# Substitutions in a nanobody directed at a predicted transcriptional regulator

The target was a predicted transcriptional regulator from Gammaproteobacteria, possibly one domain of a larger protein.

Target sequence: MDPLQLFKCLSDETRLRSLLLIQQEGELCVCELTAALDEIQPKISRHLAQLRKCGLLLDSRQGQWVFYRVNPALLAWVEGGSKSHR

Starting nanobody (VHH, 113 residues): DVQLVESGGGLVQPGGSLRLSCAASESIISKNAMAWYRQGPGEQRELVAVIFKSGFTKYADSVKGRFTISRDNAKNMVYLLMSNLRPEDTAVYYCNRLPSGPWGQGTQVTVSS

Predicted starting complex, target first:
């Protein structure tokens, strides 16, 4: 995992808040994020797509809804990266 | 099928208080984000408050500081405590499960002098 790519992807307040809130709640859908962040759905959806493209979020379909969670590989990388990356 | 039933509305004077209740037919309150919405005459339904699985809450700016959302997971209930009510709070209030909850009949709140 490239740390510069990670920070570049999180250099937006909405993307950062989305990631942290998803980690806090475990799993969230777009409508829950729009409610939590007081934003419109197209903006949230665009940022979630970017977070998924960066590899920071995974999605799953539950019925007609898509839920997002933090990629477990990111959490492992942060722990391992901070230990081995000087 | 999950059913949500709102109650506790009524006629109240400006500055008054009401507590709305939302009863769920199944044990979903602890597993989902639950929200209150309202719809005034001729208006679109708007989000008023939400409580998330973790207990995190969020409020519309127009009600912040006056309304409190809460829940009782054991009783499968969600509440909206409304204080310092204003005429513009007049609406039909609905609770809803996010993202796909059913809509109930709502409960009417009328704030009038």
């Amino acid at each position: 995992m490239d740390p510069l790519q990670l920070f570049k992807c999180l250099s937006d307040e909405t993307r950062l808040r989305s990631l942290l809130l998803i980690q806090q709640e475990g799993e969230l859908c777009v409508c829950e994020l729009t409610a939590a962040l007081d934003e419109i759905q197209p903006k949230i959806s665009r940022h979630l797509a970017q977070l998924r493209k960066c590899g920071l979020l995974l999605d799953s379909r539950q019925g007609q809804w898509v839920f997002y969670r933090v990629n477990p590989a990111l959490l492992a990388w942060v722990e391992g990266g901070s230990k081995s990356h000087r | 099928d999950v059913q949500l039933v709102e109650s506790g509305g009524g006629l109240v004077q400006p500055g008054g208080s009401l507590r709305l209740s939302c009863a769920a037919s199944e044990s979903i309150i602890s597993k989902n984000a639950m929200a209150w919405y309202r719809q005034g005459p001729g208006e679109q339904r708007e989000l008023v408050a939400v409580i998330f699985k973790s207990g995190f809450t969020k409020y519309a700016d127009s009600v912040k500081g006056r309304f409190t959302i809460s829940r009782d997971n054991a009783k499968n209930m969600v509440y909206l405590l409304m204080s310092n009510l204003r005429p513009e709070d007049t609406a039909v209030y609905y609770c809803n499960r996010l993202p796909s909850g059913p809509w109930g009949q709502g409960t009417q709140v009328t704030v009038s002098s």

The site on the target combined helical residues (Leu21, Gln24, Glu25, Cys31, Glu32, Ala35, Ala36), loop residues (Glu27, Leu28, Cys29, Asp38) and the strand residues Trp65 and Phe67. Numbering is sequential along each chain and follows no antibody scheme.

All structures and binding outcomes described here were computed, and none was measured in an assay. In each round, a script made substitutions in the parent sequence, meaning the best design up to that point, and the variant was compared with that parent.

## CDR1 and CDR2 at the helical face

Round 1 introduced Phe52Lys in CDR2, and predicted affinity fell sharply. The phenylalanine had rested against target Glu25, Leu28, Glu32 and Ala36, whereas the lysine variant could not be placed reliably. Although the glutamates offered charge partners, a flexible chain probably could not replace the ring's broad nonpolar surface.

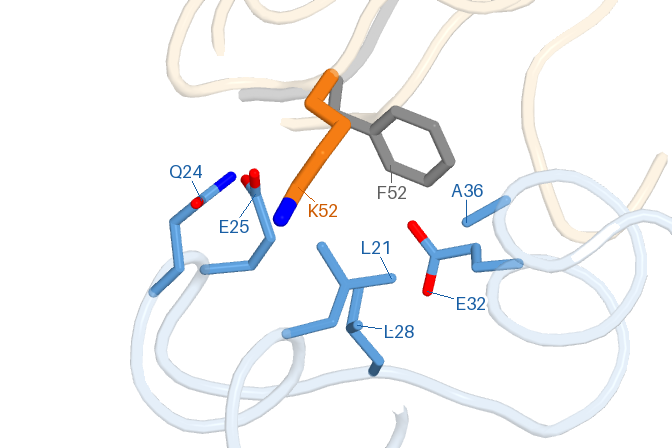
Phe52Lys on the parent's pose near target Glu25, Leu28, Glu32 and Ala36, with the old side chain gray, the new one orange and target residues blue. Throughout, dashed lines are the polar contacts of just the one model drawn; the text goes by what most predictions agree on, which may be fewer bonds.

In round 2, Ala33Ser in CDR1 raised computed binding. Serine kept alanine's contact with target Glu32 and added a hydrogen bond to it, plausibly because a hydroxyl can serve a carboxylate while adding little bulk. Ser33 entered the parent sequence.

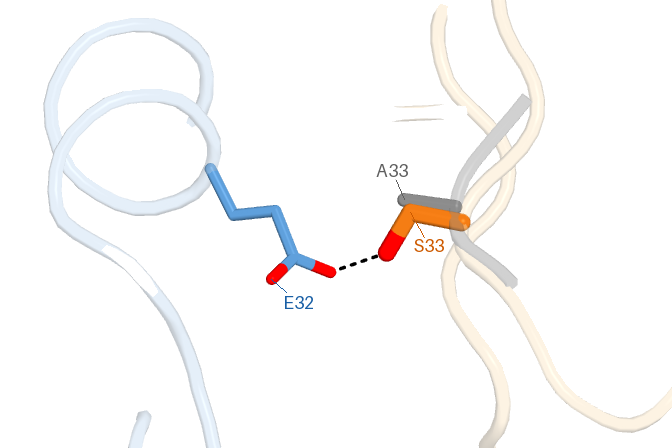
Ala33Ser beside target Glu32.

Round 3 combined Ser33Lys, Ser54Thr and Phe56Ser, and the variant underperformed badly in silico. The nanobody adopted a different pose, in which Lys33 formed a salt bridge with target Glu32 and a hydrogen bond to the backbone of Glu27. However, Ser54's hydrogen bonds to target Glu25 were gone, and neither Thr54 nor Ser56 made a lasting contact. No single substitution could be blamed.

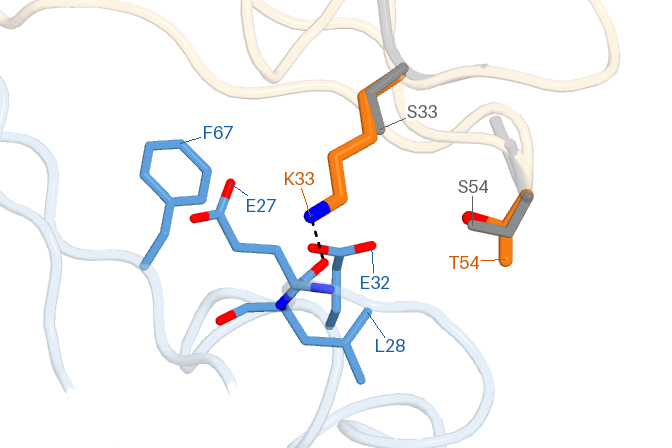
Ser33Lys and Ser54Thr near target Glu27, Leu28, Glu32 and Phe67, with the parent laid onto the new pose.

With Phe56Arg in round 4, predicted binding was weaker. The CDR2 phenylalanine had only grazed target Leu21, Gln24 and Glu25. Arginine settled against Gln24 without forming a salt bridge, while the nanobody's Lys58 lost its contact with target Ala36.

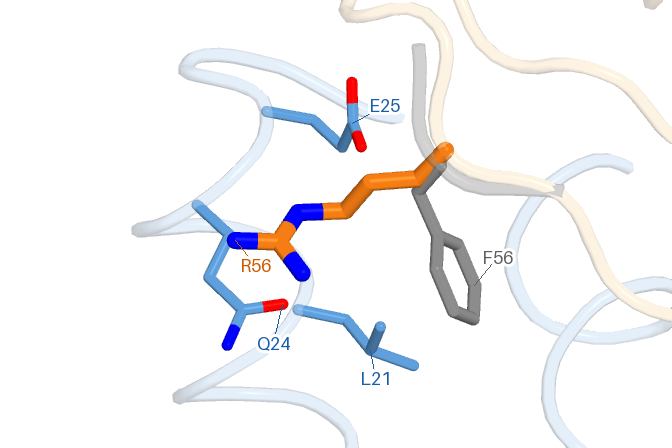
Phe56Arg beside target Leu21, Gln24 and Glu25.

Round 5 tested Phe56Asp, which sent computed binding steeply down. No dependable complex emerged. A carboxylate near target Glu25 may have been repelled, and the two charged replacements together suggested that even a lightly engaged ring was useful here.

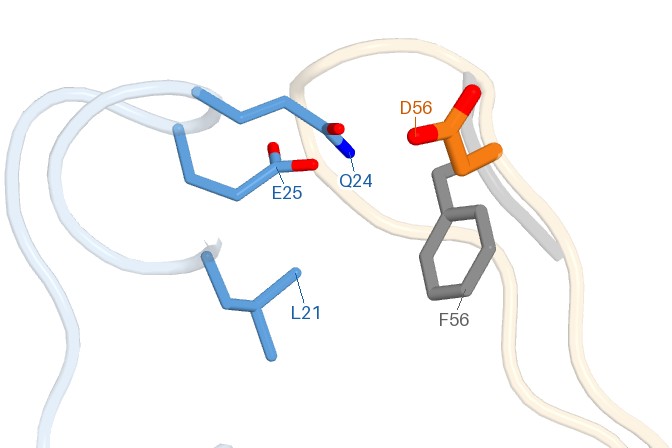
Phe56Asp on the parent's pose near target Leu21, Gln24 and Glu25.

## CDR3 and the Glu25 region

Ser54Gly, Leu98Asn and Ser100Asn were made together in round 6, and predicted affinity dropped far below the parent's. Ser54 had hydrogen-bonded to target Glu25, while in CDR3 Leu98 had lain against target Cys31 and Glu32, and Ser100 against Trp65. The variant's position was uncertain. Losing a hydroxyl and a hydrophobic side chain could both have mattered, but the effects were inseparable.

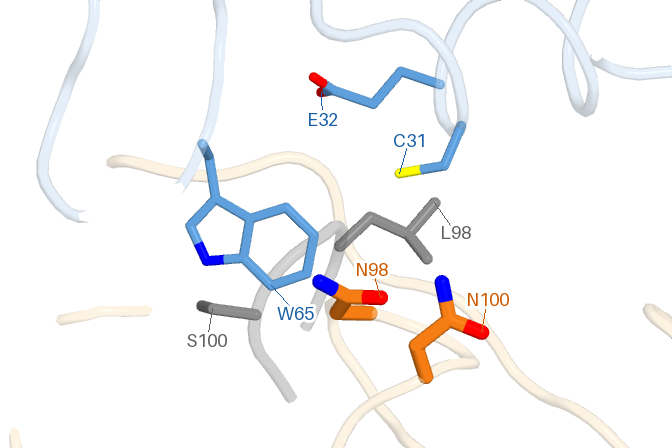
Leu98Asn and Ser100Asn on the parent's pose near target Cys31, Glu32 and Trp65.

Pro99Ser, in round 7, made predicted binding much weaker. Proline had nestled among target Cys29, Cys31, Trp65 and Phe67, and with serine no convincing pose remained. Its ring probably both filled this hydrophobic patch and stiffened CDR3, roles poorly suited to a small polar residue.

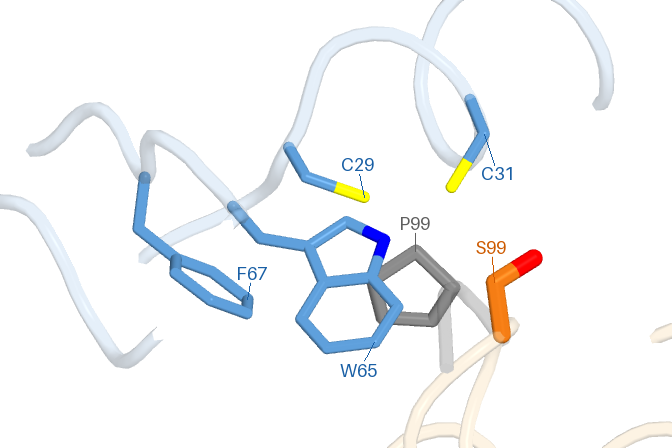
Pro99Ser beside target Cys29, Cys31, Trp65 and Phe67.

Round 8 brought Ser54Tyr in CDR2 and a large fall in predicted affinity. Serine had bonded to target Glu25 through both backbone and side chain, but the tyrosine variant lacked a well-defined binding mode. Tyrosine carries its hydroxyl beyond a bulky ring, probably too far out to reproduce that close pairing.

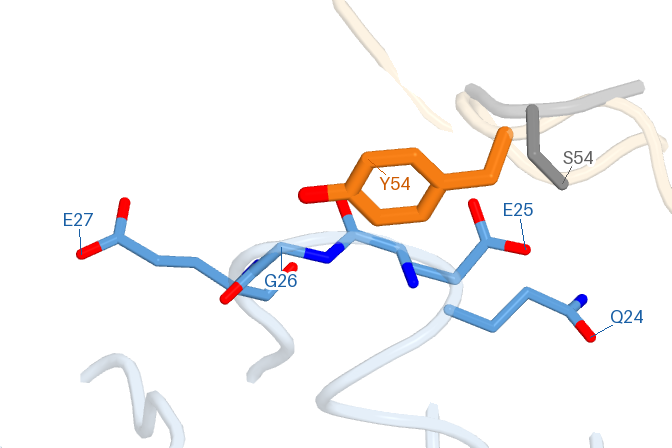
Ser54Tyr on the parent's pose near target Gln24, Glu25, Gly26 and Glu27.

Round 9 repeated Phe52Lys, now alongside Ser33, and computed binding again went far down. Without the ring against target Glu25, Leu28, Glu32 and Ala36, the nanobody could not be positioned with confidence, so Ser33 evidently did not compensate.

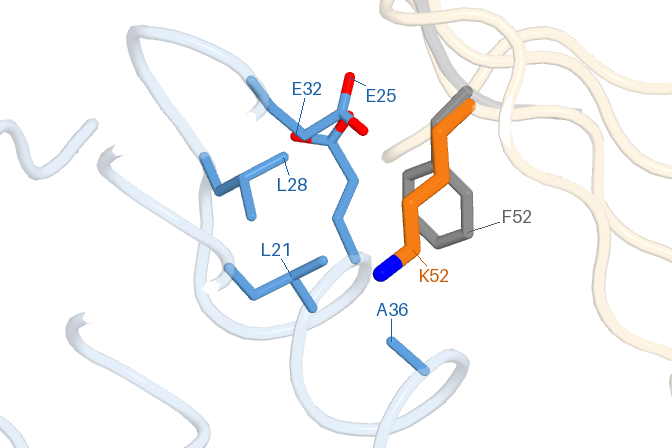
Phe52Lys on the parent's pose near target Leu21, Glu25, Leu28, Glu32 and Ala36.

## From Asp38 to the hydrophobic patch

In round 10, Lys58Ser in CDR2 underperformed the parent in silico. Lysine had lain against target Ala36 and formed a salt bridge with Asp38, whereas serine merely brushed Ala35 and Ala36. Both length and positive charge seemed useful at this edge of the site.

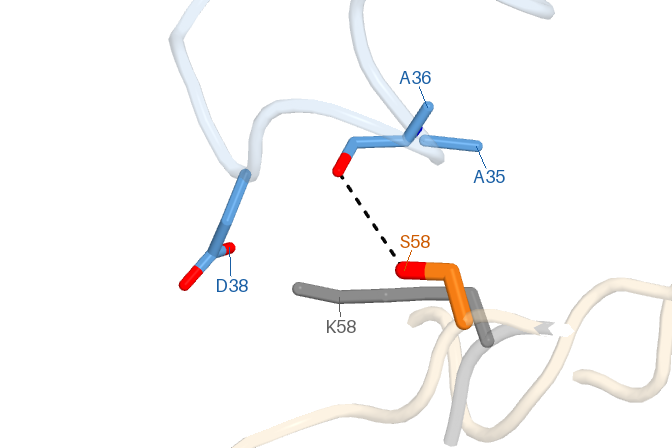
Lys58Ser beside target Ala35, Ala36 and Asp38.

Ser54His followed in round 11, and predicted binding was far weaker. The parent's hydrogen bonds to target Glu25 gave way to an unresolved pose. Histidine can donate a hydrogen bond, so size or geometry was the likelier obstacle, as with tyrosine.

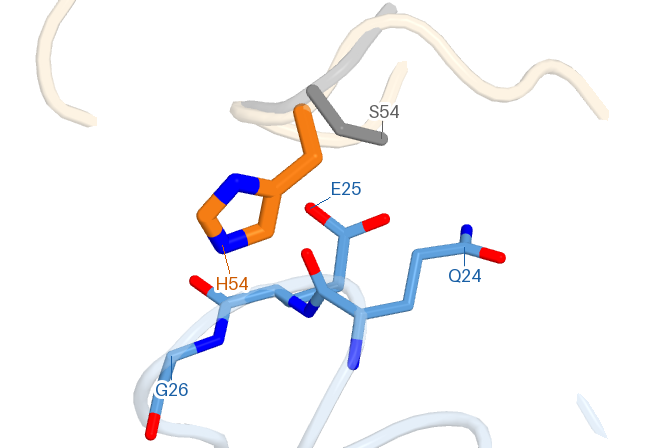
Ser54His on the parent's pose near target Gln24, Glu25 and Gly26.

Round 12 introduced Phe52Tyr, and predicted affinity rose. The ring stayed against target Glu25, Leu28, Glu32 and Ala36, and the residue now also hydrogen-bonded to the backbone of Glu32 and Ala36. Unlike lysine, tyrosine apparently added a polar anchor without sacrificing aromatic packing. Tyr52 was carried forward.

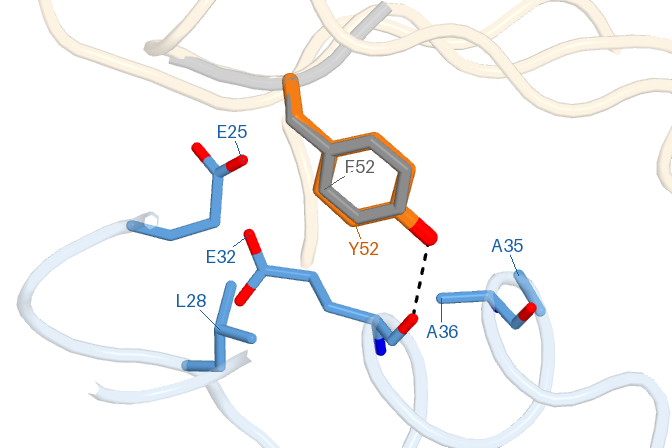
Phe52Tyr beside target Glu25, Leu28, Glu32, Ala35 and Ala36.

When round 13 combined Tyr52His, Ser54Asp and Ser100Asn, computed binding went down markedly. No trustworthy pose was obtained. Histidine may have been too short to reach the target backbone as tyrosine did, and aspartate may have repelled target Glu25. Neither effect could be separated from the change at Ser100, next to target Trp65.

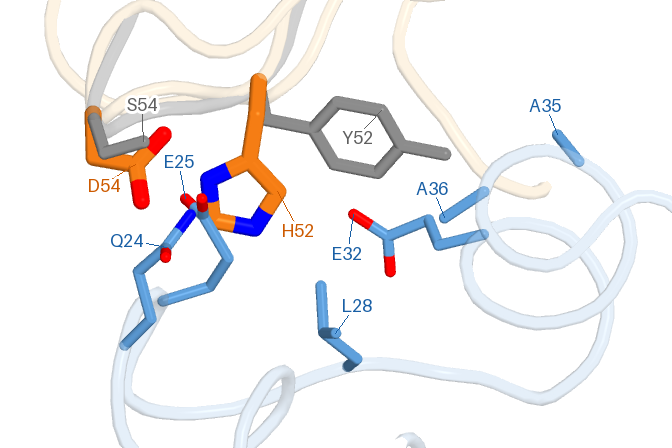
Tyr52His and Ser54Asp on the parent's pose near target Glu25, Leu28, Glu32 and Ala36.

Round 14 made Phe56Tyr, Leu98Val and Pro99Arg, and the variant underperformed by a wide margin in silico. In the parent, Phe56 now lay against target Leu21, Leu98 against Cys31 and Glu32, and Pro99 against Cys29, Trp65 and Phe67. The variant's placement was unreliable. Given round 7, losing the proline was a plausible cause, although the other substitutions could have contributed.

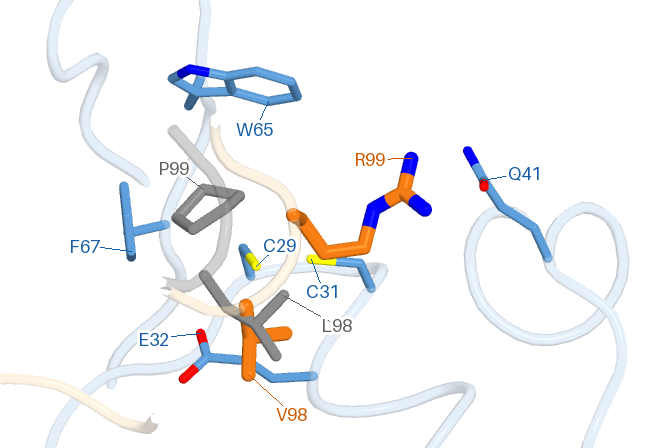
Pro99Arg and Leu98Val on the parent's pose near target Cys29, Cys31, Glu32, Trp65 and Phe67.

## CDR2 along Leu21, Glu27 and Ala36

Round 15 combined Lys53Arg, Phe56Trp and Gly101Ser, and predicted binding was stronger. Like lysine, Arg53 bonded to target Glu25 through its own backbone, but it exchanged a hydrogen bond to Glu25's backbone for one to Glu27's and gained a salt bridge with Glu27. Trp56 kept the contact with target Leu21 and also reached Ala36. In CDR3, position 101 made no persistent contact before or after, and Ser100 lost its contact with target Trp65. The greater reach of arginine and tryptophan could explain the gain, but neither was tested alone. All three substitutions joined the parent sequence.

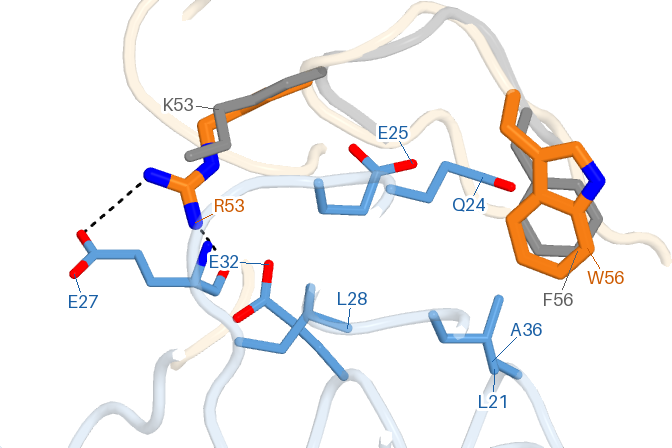
Lys53Arg and Phe56Trp beside target Leu21, Glu25, Glu27 and Ala36.

With the reversion Tyr52Phe in round 16, predicted affinity fell. Phenylalanine still touched target Glu25, Glu32 and Ala36, but the backbone hydrogen bonds and the Leu28 contact disappeared. The neighbouring Arg53 also lost its bond to target Glu25, suggesting that the tyrosine hydroxyl helped seat the whole loop.

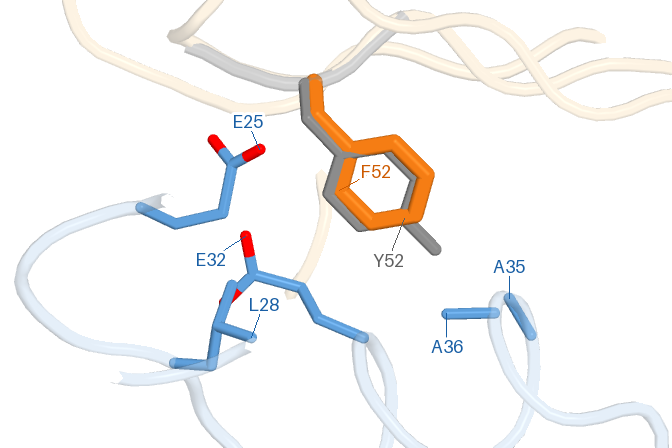
Tyr52Phe beside target Glu25, Leu28, Glu32, Ala35 and Ala36.

Round 17 applied Tyr52Asn, Arg53His and Ser54Thr, and computed binding went down heavily. The complex could not be modelled with confidence. These substitutions removed the aromatic ring, shortened the side chain that had reached target Glu27 and added a branch beside Glu25, so their individual costs remained unknown.

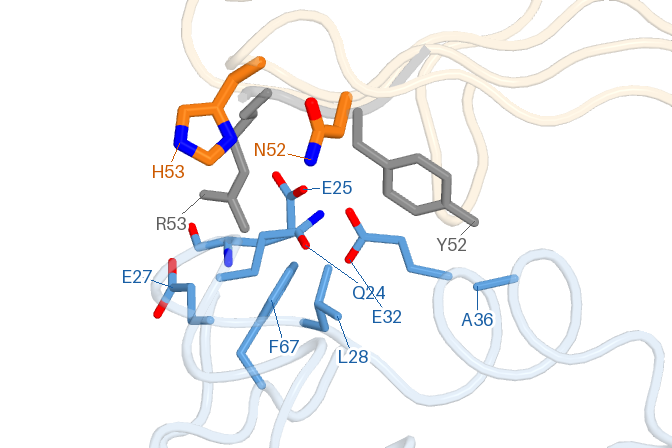
Tyr52Asn and Arg53His on the parent's pose near target Glu25, Glu27, Leu28, Glu32 and Ala36.

## The interface as a whole

The best design came from round 15 and carried Ala33Ser, Phe52Tyr, Lys53Arg, Phe56Trp and Gly101Ser. Its predicted binding was far stronger than that of the starting nanobody, and its interface was modelled with confidence.

Final sequence: DVQLVESGGGLVQPGGSLRLSCAASESIISKNSMAWYRQGPGEQRELVAVIYRSGWTKYADSVKGRFTISRDNAKNMVYLLMSNLRPEDTAVYYCNRLPSSPWGQGTQVTVSS

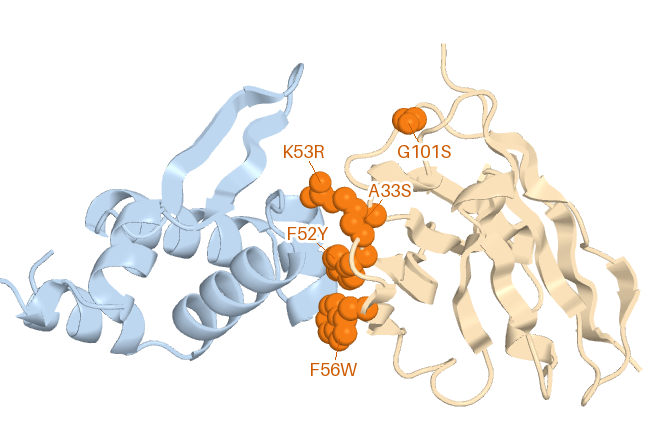
The final complex, with the target pale blue, the nanobody pale orange and side chains that differ from the start shown as orange spheres.

The predictions favored a binder that met this acidic site with aromatic packing and well-placed hydrogen bonds. Single substitutions supported tyrosine at binder position 52, spanning target Leu28 and bonding to the backbone of Glu32 and Ala36. They also supported compact serines at 33 and 54, facing target Glu32 and Glu25, a lysine at 58 reaching Asp38, and a proline at 99 in the patch around Trp65 and Phe67. Arg53 near target Glu27 and Trp56 across Leu21 and Ala36 were favored only as part of a combination. Leu98 and the framework residue Leu47 supplied packing against target Cys31 and Ala35, respectively, but were never varied alone.

The predictions argued against lysine at binder position 52, bulky rings at 54, either charge at 56, and serine in place of Lys58 or Pro99. Despite the target's many carboxylates, positive charge was favored only where it reached an acidic partner without displacing a ring.